# Designing a minibinder for 8-oxo-dGTP diphosphatase

The target is 8-oxo-dGTP diphosphatase from Paraburkholderia.

Target sequence: MKYVNVVLGLIIHGDCILVGKKVDGYHPAGLGGLWVLPGGRVEEGESLEQALVREIQEETALAIRIEQSLGEHLQYLTDTTVTLNYFRCRAVSNAARPGDDLERVSWLKKPEAYARLAPAVRETFPLELAKWFRD

Starting binder: ESVRELVERLMRAADRLERRLRRGSSRRSERSRRRARRLIAYARTIAGRYAILRFYGIGDSEAARRFLRRLIRRLEEA

Predicted structure:
Amino acid sequence: MKYVNVVLGLIIHGDCILVGKKVDGYHPAGLGGLWVLPGGRVEEGESLEQALVREIQEETALAIRIEQSLGEHLQYLTDTTVTLNYFRCRAVSNAARPGDDLERVSWLKKPEAYARLAPAVRETFPLELAKWFRD
Amino acid sequence: ESVRELVERLMRAADRLERRLRRGSSRRSERSRRRARRLIAYARTIAGRYAILRFYGIGDSEAARRFLRRLIRRLEEA
Repeated sequence: MKYVNVVLGLIIHGDCILVGKKVDGYHPAGLGGLWVLPGGRVEEGESLEQALVREIQEETALAIRIEQSLGEHLQYLTDTTVTLNYFRCRAVSNAARPGDDLERVSWLKKPEAYARLAPAVRETFPLELAKWFRD
Repeated sequence: ESVRELVERLMRAADRLERRLRRGSSRRSERSRRRARRLIAYARTIAGRYAILRFYGIGDSEAARRFLRRLIRRLEEA
């Protein structure tokens, strides 16, 4: 059994949050767009917070301040257990540029961001994040 | 065939079965229709799970590919 940590950012600037569209091009029917919260895999030797800052810089060119954990969600695959770790973050500026494995980024208000995110992404939201979107 | 390609095939298989259920309703029992709808929902959940985790850099595995191929076959035979 393999164990993997992923970190994901609810990145806020003003009244908008950042969502990104992945580059690999496939689009599962019935899942909406391939839009996600930015983030990625934690590497050996990194804390969760170090990984998130690195991934956000690589994917979006943004500097962020991590405000708090929003919780975690466990995903079980055939041979791997994945922990998705969610954090609320503030961006210093809104000058995001897509990089690494994102082909597009967008700043969207809460209702539009929620609708844009793929349904499978929303299904992984821990309670605190799901509540944040409902408010 | 990669996990990415298999996820795409899985979704197409689920969509095809769903279309068949709409067009052939008079000849299929209600129990069989419920079973097929459950399989479609399960397949879409599995497809989403692998699709999302792949975007976070989770690698492809032979175990995952075998599992996805079996699920596609179940949809095609349904």

Every structure and effect on binding described here is a computer model's informed guess, not a measurement.

## Helix 2 and its surroundings

Trial 1 makes the swap R44Q in the starting design, our first baseline. The binder's Arg44, on helix 2, has no lasting contact with the target. The predicted verdict on binding is neutral, so the baseline stands. Gln44 also stays clear of the target, which probably explains why removing the charge matters little here.

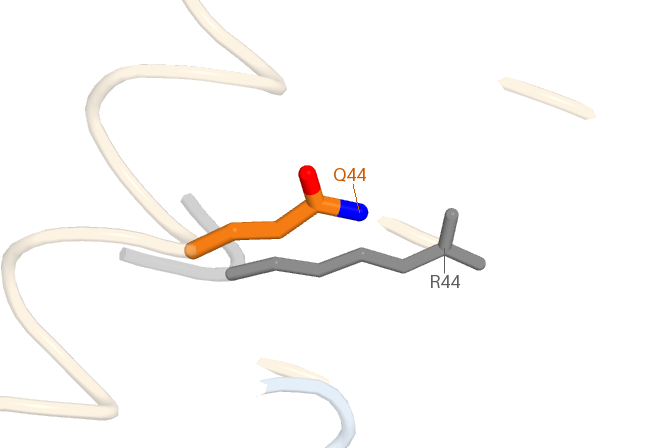
R44Q, with the old side chain gray and the new one orange; target residues, blue in the close-ups, are too distant to appear here. These views use one predicted model apiece and draw its polar contacts as dashes; a bond that most other predictions lack is treated as absent in the text.

Trial 2 combines D15M and R49N. The binder's Asp15, on helix 1, makes no steady contact, while its Arg49 hydrogen-bonds to the target's Gln75 and lies against Gln75 and Leu77. The pair seems to hurt predicted binding and is dropped. The model cannot place this variant reliably. Asparagine may be too short to replace arginine, but the new methionine could also be responsible.

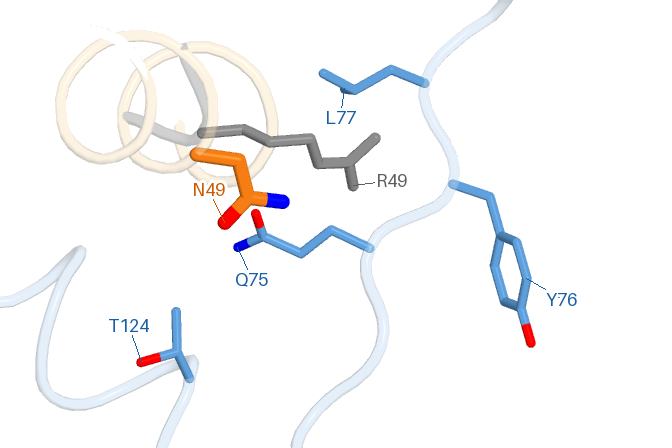
R49N beside the target's Gln75, Tyr76, Leu77 and Thr124.

Trial 3 pairs E30R with Y56L, both on helix 2. The binder's Glu30 is away from the interface, whereas its Tyr56 rests on the target's Val6, Leu8 and Gly40. This variant is expected to bind about as tightly as the baseline, which stays. Arg30 finds no partner, and Leu56 keeps only Val6. The binder's Ile58 gains contact with the target's Arg41, perhaps offsetting the smaller side chain.

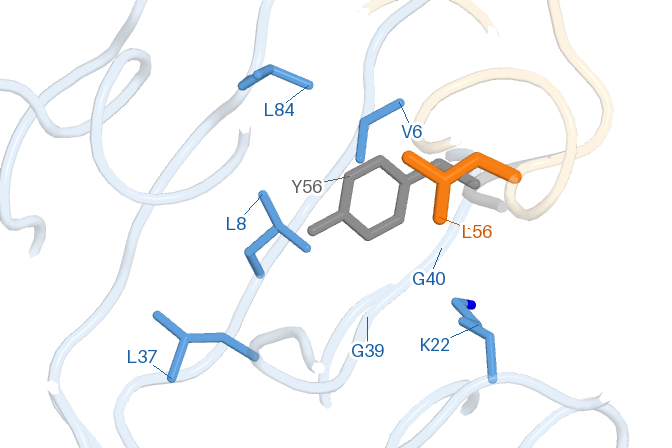
Y56L among the target's Val6, Leu8, Lys22, Gly39 and Gly40.

Trial 4 makes Y56L by itself, again removing the ring that touches the target's Val6, Leu8 and Gly40. All told, predicted binding is about the same, and tyrosine stays. Leu56 reaches Val6 and Gly40, and Ile58 again meets the target's Arg41. The binder's Arg4 forms a salt bridge with the target's Asp24, and its Arg54 hydrogen-bonds to that residue's backbone. This largely nonpolar patch apparently does not require the tyrosine hydroxyl.

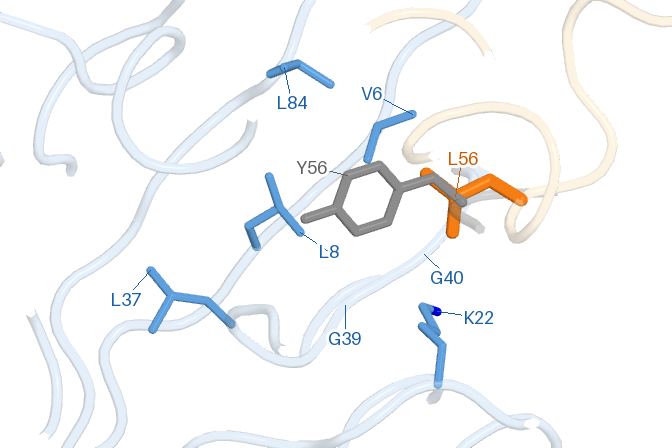
Y56L as a single swap, near the target's Val6, Leu8 and Gly40.

Trial 5 tries R49H, replacing the binder arginine that meets the target's Gln75 and Leu77. Computed binding is tentatively unchanged, and the baseline holds. His49 only grazes the target's Gln75, Ala120 and Glu123. The binder's Tyr50, Leu53 and Tyr56 lose their links to the target's Thr78, Gln75 and Leu8, respectively, while the Arg4 salt bridge to Asp24 appears. Arginine's hydrogen bond to Gln75 therefore looks dispensable.

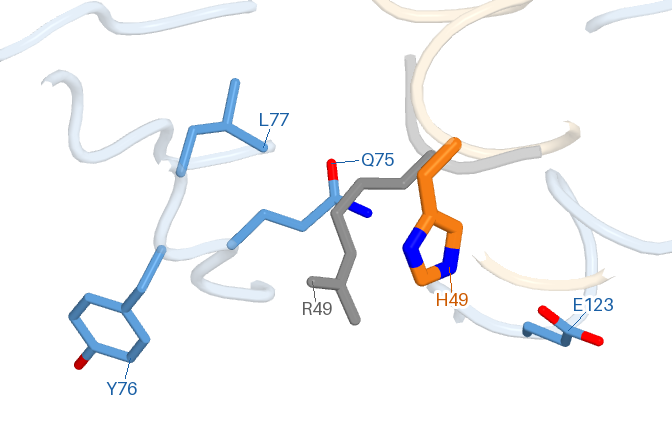
R49H beside the target's Gln75, Tyr76, Leu77 and Glu123.

## The loop after helix 2 and the flanking helices

Trial 6 combines I58M and F67W. Ile58, in the binder's loop, nestles against the target's Val4 and Val82, and Phe67, on helix 3, brushes the target's Thr78. The predicted verdict is unfavorable, and neither swap is kept. No trustworthy binding arrangement emerges. Flexible methionine may fit the valines less well than branched isoleucine, or tryptophan may be too bulky; the trial cannot separate these possibilities.

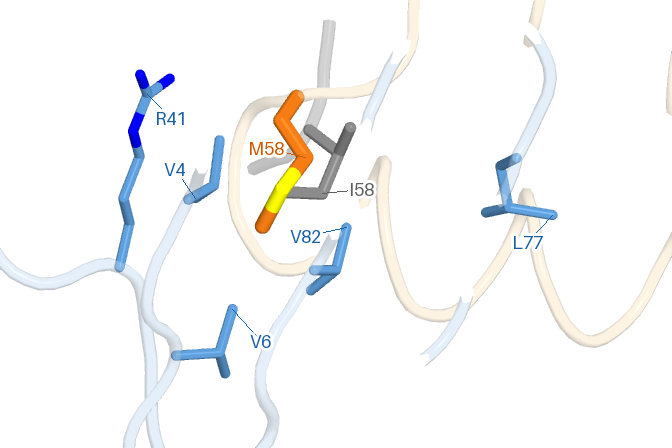
I58M near the target's Val4, Val6, Arg41, Leu77 and Val82.

Trial 7 makes S61Y in the same loop, where the binder's Ser61 hydrogen-bonds to the target's Asp79. The swap seems to weaken binding in the model, so serine stays. The variant's position on the target is uncertain. Both side chains carry a hydroxyl, but tyrosine holds it much farther from the backbone and probably cannot fit the same short-range bond.

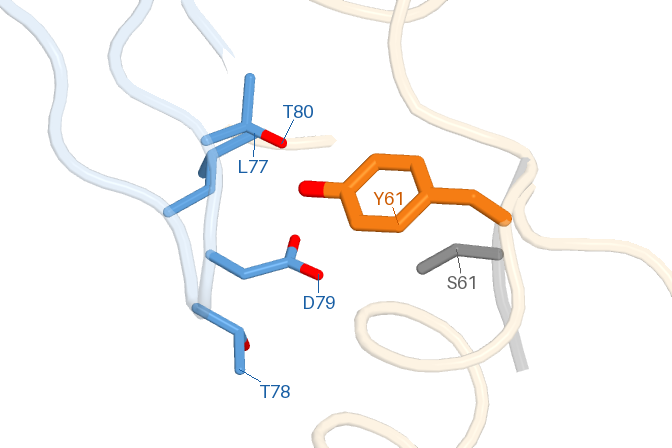
S61Y beside the target's Leu77, Thr78, Asp79 and Thr80.

Trial 8 returns to the binder's Tyr56, which lies on the target's Val6, Leu8 and Gly40, with Y56F. Taken alone, this variant is predicted to bind more tightly, and it becomes the baseline. Phe56 contacts the target's Val6, Gly40 and Arg41, and makes a backbone hydrogen bond to Arg41. The binder's Ala51 also gains the target's Pro28.

Phenylalanine plausibly spares the cost of burying a hydroxyl while keeping a broad, flat ring. Leucine gives up both hydroxyl and ring, which could explain why it only breaks even.

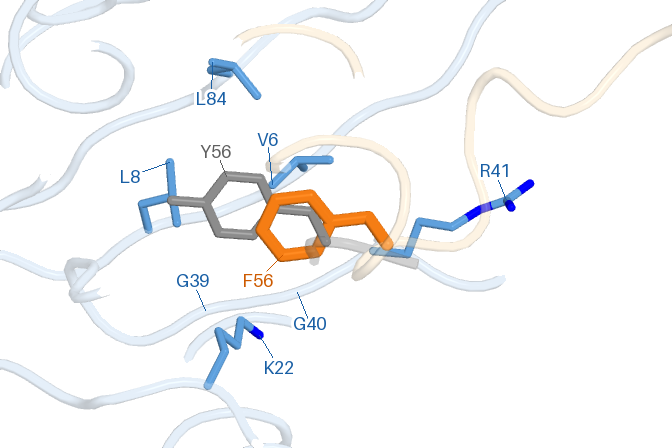
Y56F among the target's Val6, Leu8, Gly39, Gly40 and Arg41.

Trial 9 repeats R44Q on the Phe56 baseline, where the binder's Arg44 still has no steady partner. All told, this variant is modelled to bind more weakly and is set aside. Gln44 makes no contact either, although the binder's Ala51 loses the target's Pro28 and its Ile52 loses the target's Leu34. The contacts do not clearly explain why a previously neutral swap now costs something.

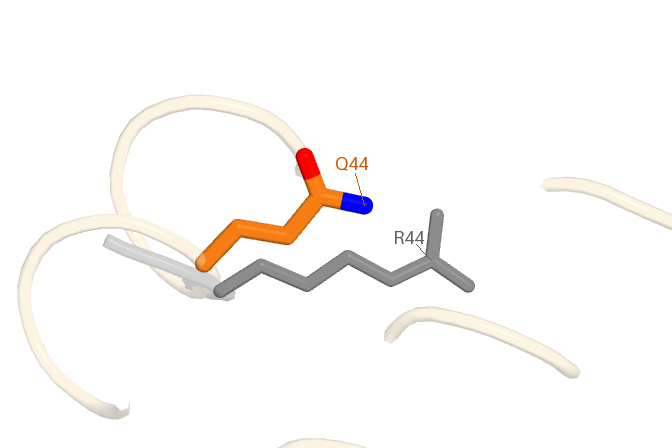
R44Q, with no target residue close enough to draw.

## Helix 1 and the target loop around Tyr26

Trial 10 pairs M11F with G57N. The binder's Met11 touches the target's Pro28, and its Gly57, in the loop, makes a backbone hydrogen bond to the target's Arg41. Predicted binding is tentatively unchanged, so neither swap carries forward. Phe11 spans the target's Tyr26 and Pro28, while Asn57 retains the backbone bond, which needs no particular side chain. The binder's Arg4 and Phe56 add contacts with the target's Asp24 and Gly39, but Ala51 leaves Pro28. Extra contact does not necessarily bring a predicted gain.

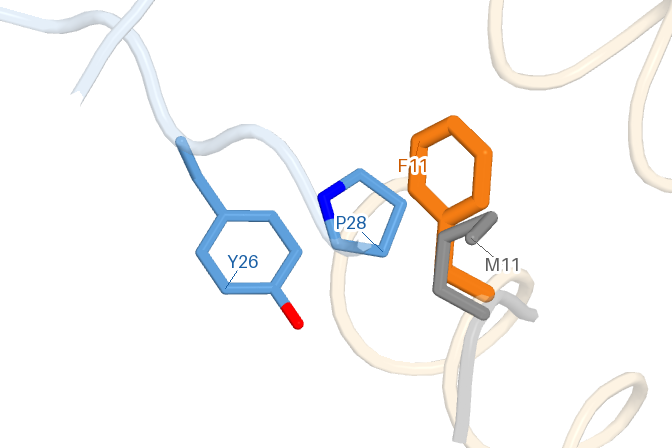
M11F beside the target's Tyr26 and Pro28.

Trial 11 reverses a charge with R4E. In this baseline, the binder's Arg4 forms a salt bridge with the target's Asp24. The computed verdict is unfavorable, and arginine stays. Glu4 merely skims the target's Tyr26. Other contacts shift too: the binder's Met11, Ile52 and Phe55 lose the target's Pro28, Leu34 and Asp24, respectively, while Glu8 gains Pro28 and Phe55 gains Val36. Replacing attraction to Asp24 with repulsion is the likely cause.

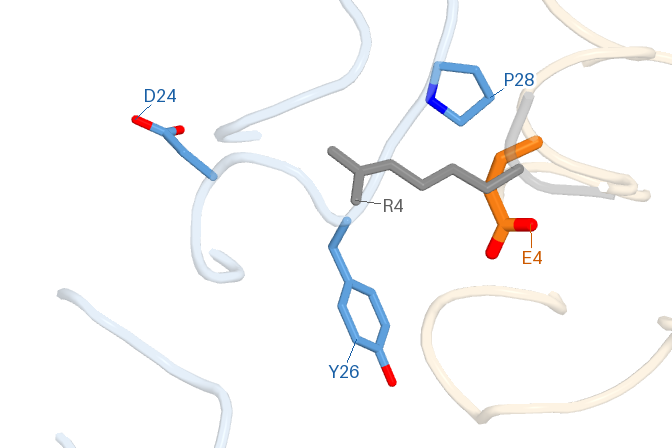
R4E near the target's Asp24, Tyr26 and Pro28.

Trial 12 combines E8S and R54N. The binder's Glu8 leans on the target's Tyr26, and its Arg54, on helix 2, lightly touches the target's Asp24. The pair seems not to matter for predicted binding, and the baseline stands. Ser8 hardly reaches Tyr26, and Asn54 has no steady contact. The binder's Val7 and Ala51 now meet Tyr26, with Ala51 leaving Pro28, so neighbors may be covering for the shortened side chain.

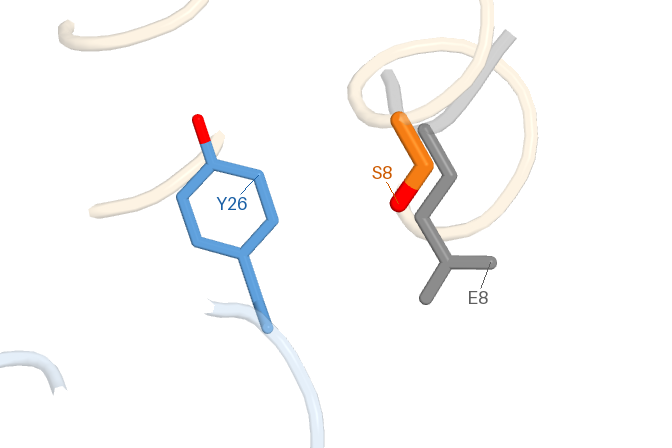
E8S beside the target's Tyr26.

## The far end of helix 2

Trial 13 makes F55S. The binder's Phe55 lies against the target's Lys22, Asp24, Gly25 and Leu34. On its own, this swap is predicted to bind far more tightly, and it gives the new baseline. Ser55 keeps contact with Lys22 and makes a backbone hydrogen bond to it. The binder's Arg4 and Arg49 gain hydrogen bonds to the target's backbone at Asp24 and Tyr76, respectively, and its Val7 meets the target's Tyr26.

The ring was probably crowding a rather polar stretch of the target, and a small side chain may let both helices settle. A residue with many contacts can still be in the way.

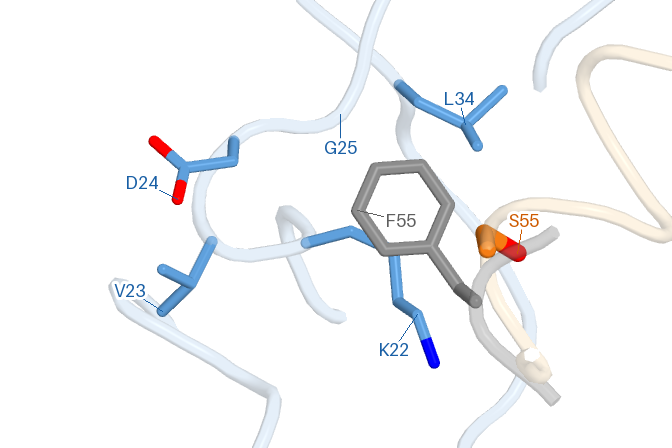
F55S among the target's Lys22, Val23, Asp24, Gly25 and Leu34.

Trial 14 tries I52V, shortening a binder side chain that touches the target's Leu34, Ala120 and Val121. All told, the model expects little difference in binding, so isoleucine stays. Val52 holds Ala120 and Val121 but loses Leu34, and the binder's Arg49 loses its bond to the target's Tyr76. Keeping nonpolar contact with Ala120 and Val121 seems enough to match the baseline.

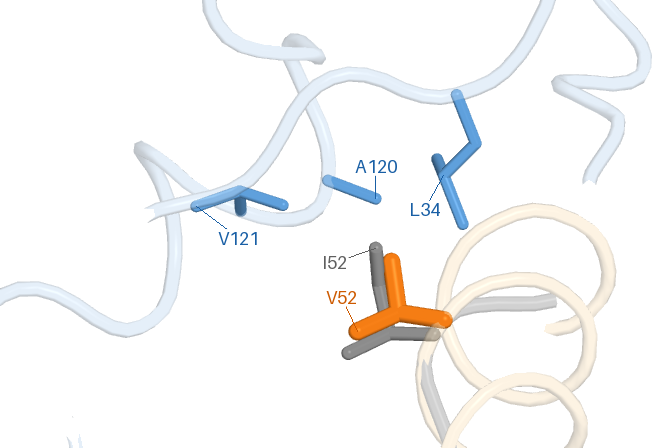
I52V near the target's Leu34, Ala120 and Val121.

Trial 15 pairs I52F with L53A. The binder's Ile52 touches the target's Leu34, Ala120 and Val121, and its Leu53 touches the target's Gln75, Leu77 and Val82. Predicted binding tentatively improves, and both swaps enter the baseline. Phe52 reaches the target's Val36, Ala120, Val121 and Thr124, while Ala53 keeps only Leu77. The binder's Tyr50 gains hydrogen bonds to the target's Thr78, including its backbone, and Phe67 loses contact with that threonine.

The ring may fill a nonpolar hollow more fully while alanine makes room beside it. Neither swap is tested alone, so the credit belongs to the pair.

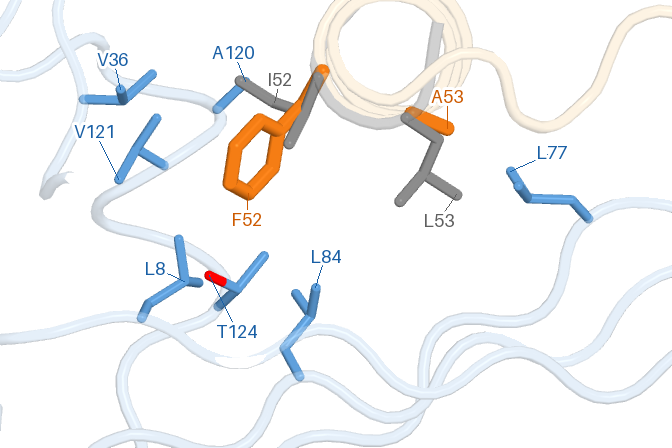
I52F and L53A near the target's Val36, Leu77, Ala120, Val121 and Thr124.

Trial 16 combines F52R and F56L. The binder's Phe52 sits against the target's Val36, Ala120, Val121 and Thr124, and its Phe56 against the target's Val6, Leu8, Gly40 and Arg41. The predicted verdict is strongly unfavorable, and both rings stay. The model finds no dependable placement. Burying arginine's charge among nonpolar groups is a plausible cause, though leucine, which earlier only matched tyrosine at position 56, may contribute.

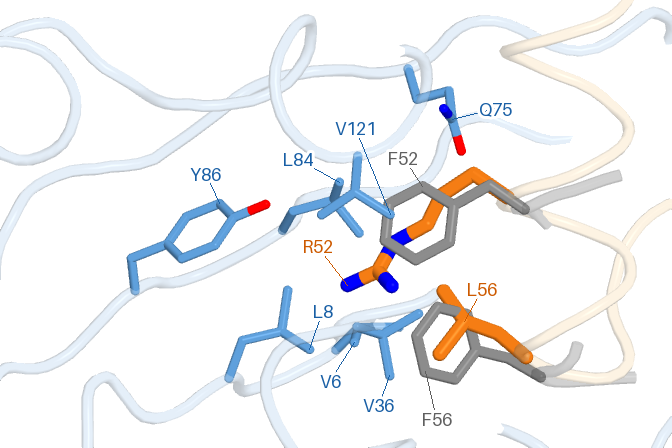
F52R and F56L near the target's Val6, Leu8, Val36 and Val121.

## Around the target's Pro28 and Thr78

Trial 17 makes M11A, trimming the binder methionine that rests on the target's Pro28. The swap seems to leave computed binding about where it was, and methionine is retained. Ala11 still touches Pro28, suggesting that a small nonpolar side chain suffices here.

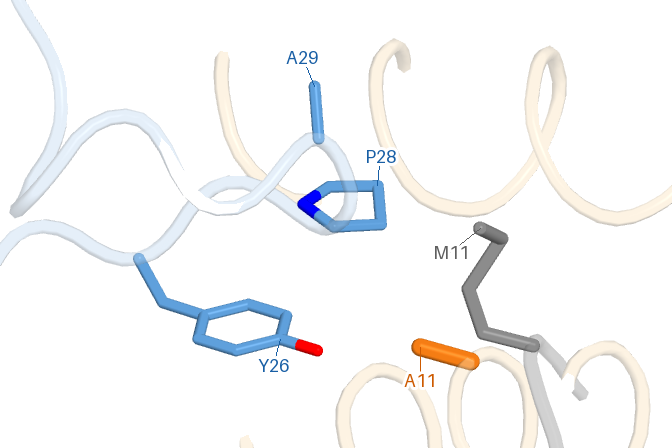
M11A beside the target's Tyr26, Pro28 and Ala29.

Trial 18 pairs G48F with Y50E on helix 2. The binder's Gly48 grazes the target's Pro28 and Ala120, while its Tyr50 lies on the target's Leu77 and hydrogen-bonds to Thr78. Taken as a whole, this variant is predicted to bind far less tightly, and the baseline holds. Phe48 meets Ala120, but Glu50 scarcely reaches Leu77 and makes no bonds to Thr78. The binder's Phe52 gains the target's Leu84, while Arg4, Ala47 and Arg49 lose their links to the target's Asp24, Pro28 and Leu77, respectively. The new ring may wedge the partners apart, the tyrosine may be missed, or both.

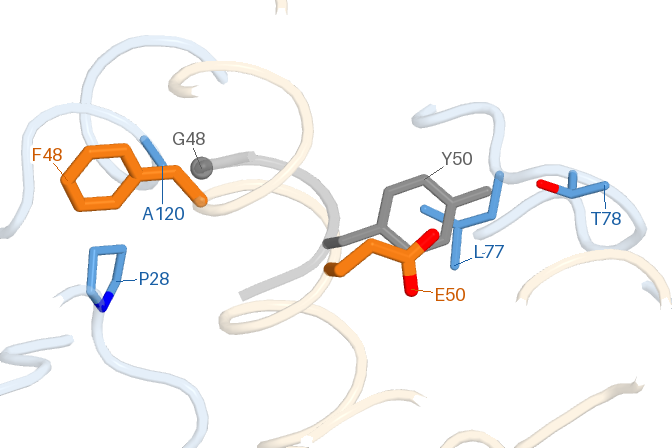
G48F and Y50E near the target's Pro28, Leu77, Thr78 and Ala120.

## The interface as a whole

The best design comes from trial 15 and carries I52F, L53A, F55S and Y56F. It is predicted to bind far better than the start, with a confidently modelled interface.

Final binder: ESVRELVERLMRAADRLERRLRRGSSRRSERSRRRARRLIAYARTIAGRYAFARSFGIGDSEAARRFLRRLIRRLEEA

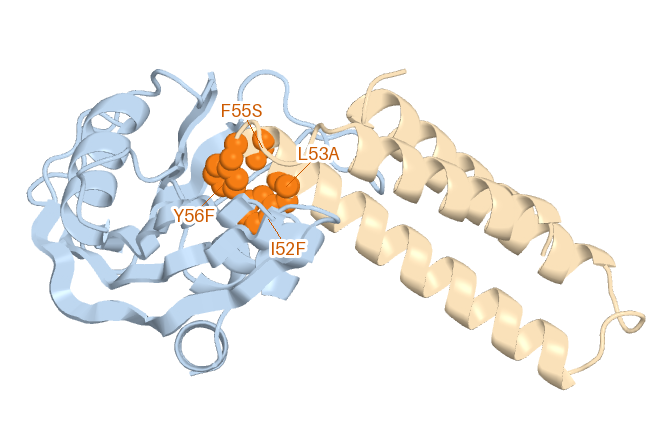
The final complex, with the target pale blue, the binder pale orange and the side chains that differ from the start as orange spheres.

The predictions favor a nonpolar core on binder helix 2. Phenylalanine at 56 suits the target's Val6, Leu8, Gly40 and Arg41, and phenylalanine at 52, paired with alanine at 53, suits the patch around the target's Val36, Ala120 and Val121. At binder position 55, facing the target's Lys22, a small serine is strongly preferred to phenylalanine.

Around that core, the models favor keeping the binder's Arg4 near the target's Asp24 and its Ser61 near the target's Asp79. The binder's Tyr50, against the target's Leu77 and Thr78, and Ile58, against its Val4 and Val82, also look worth keeping, though both were changed only in pairs. Binder position 11 accepts nonpolar side chains of varied size.

The predictions argue against an acidic residue at binder position 4 and a bulky ring at 55 or 61. On the less certain evidence of paired swaps, they also discourage charge at 50 or 52 and bulk at 48.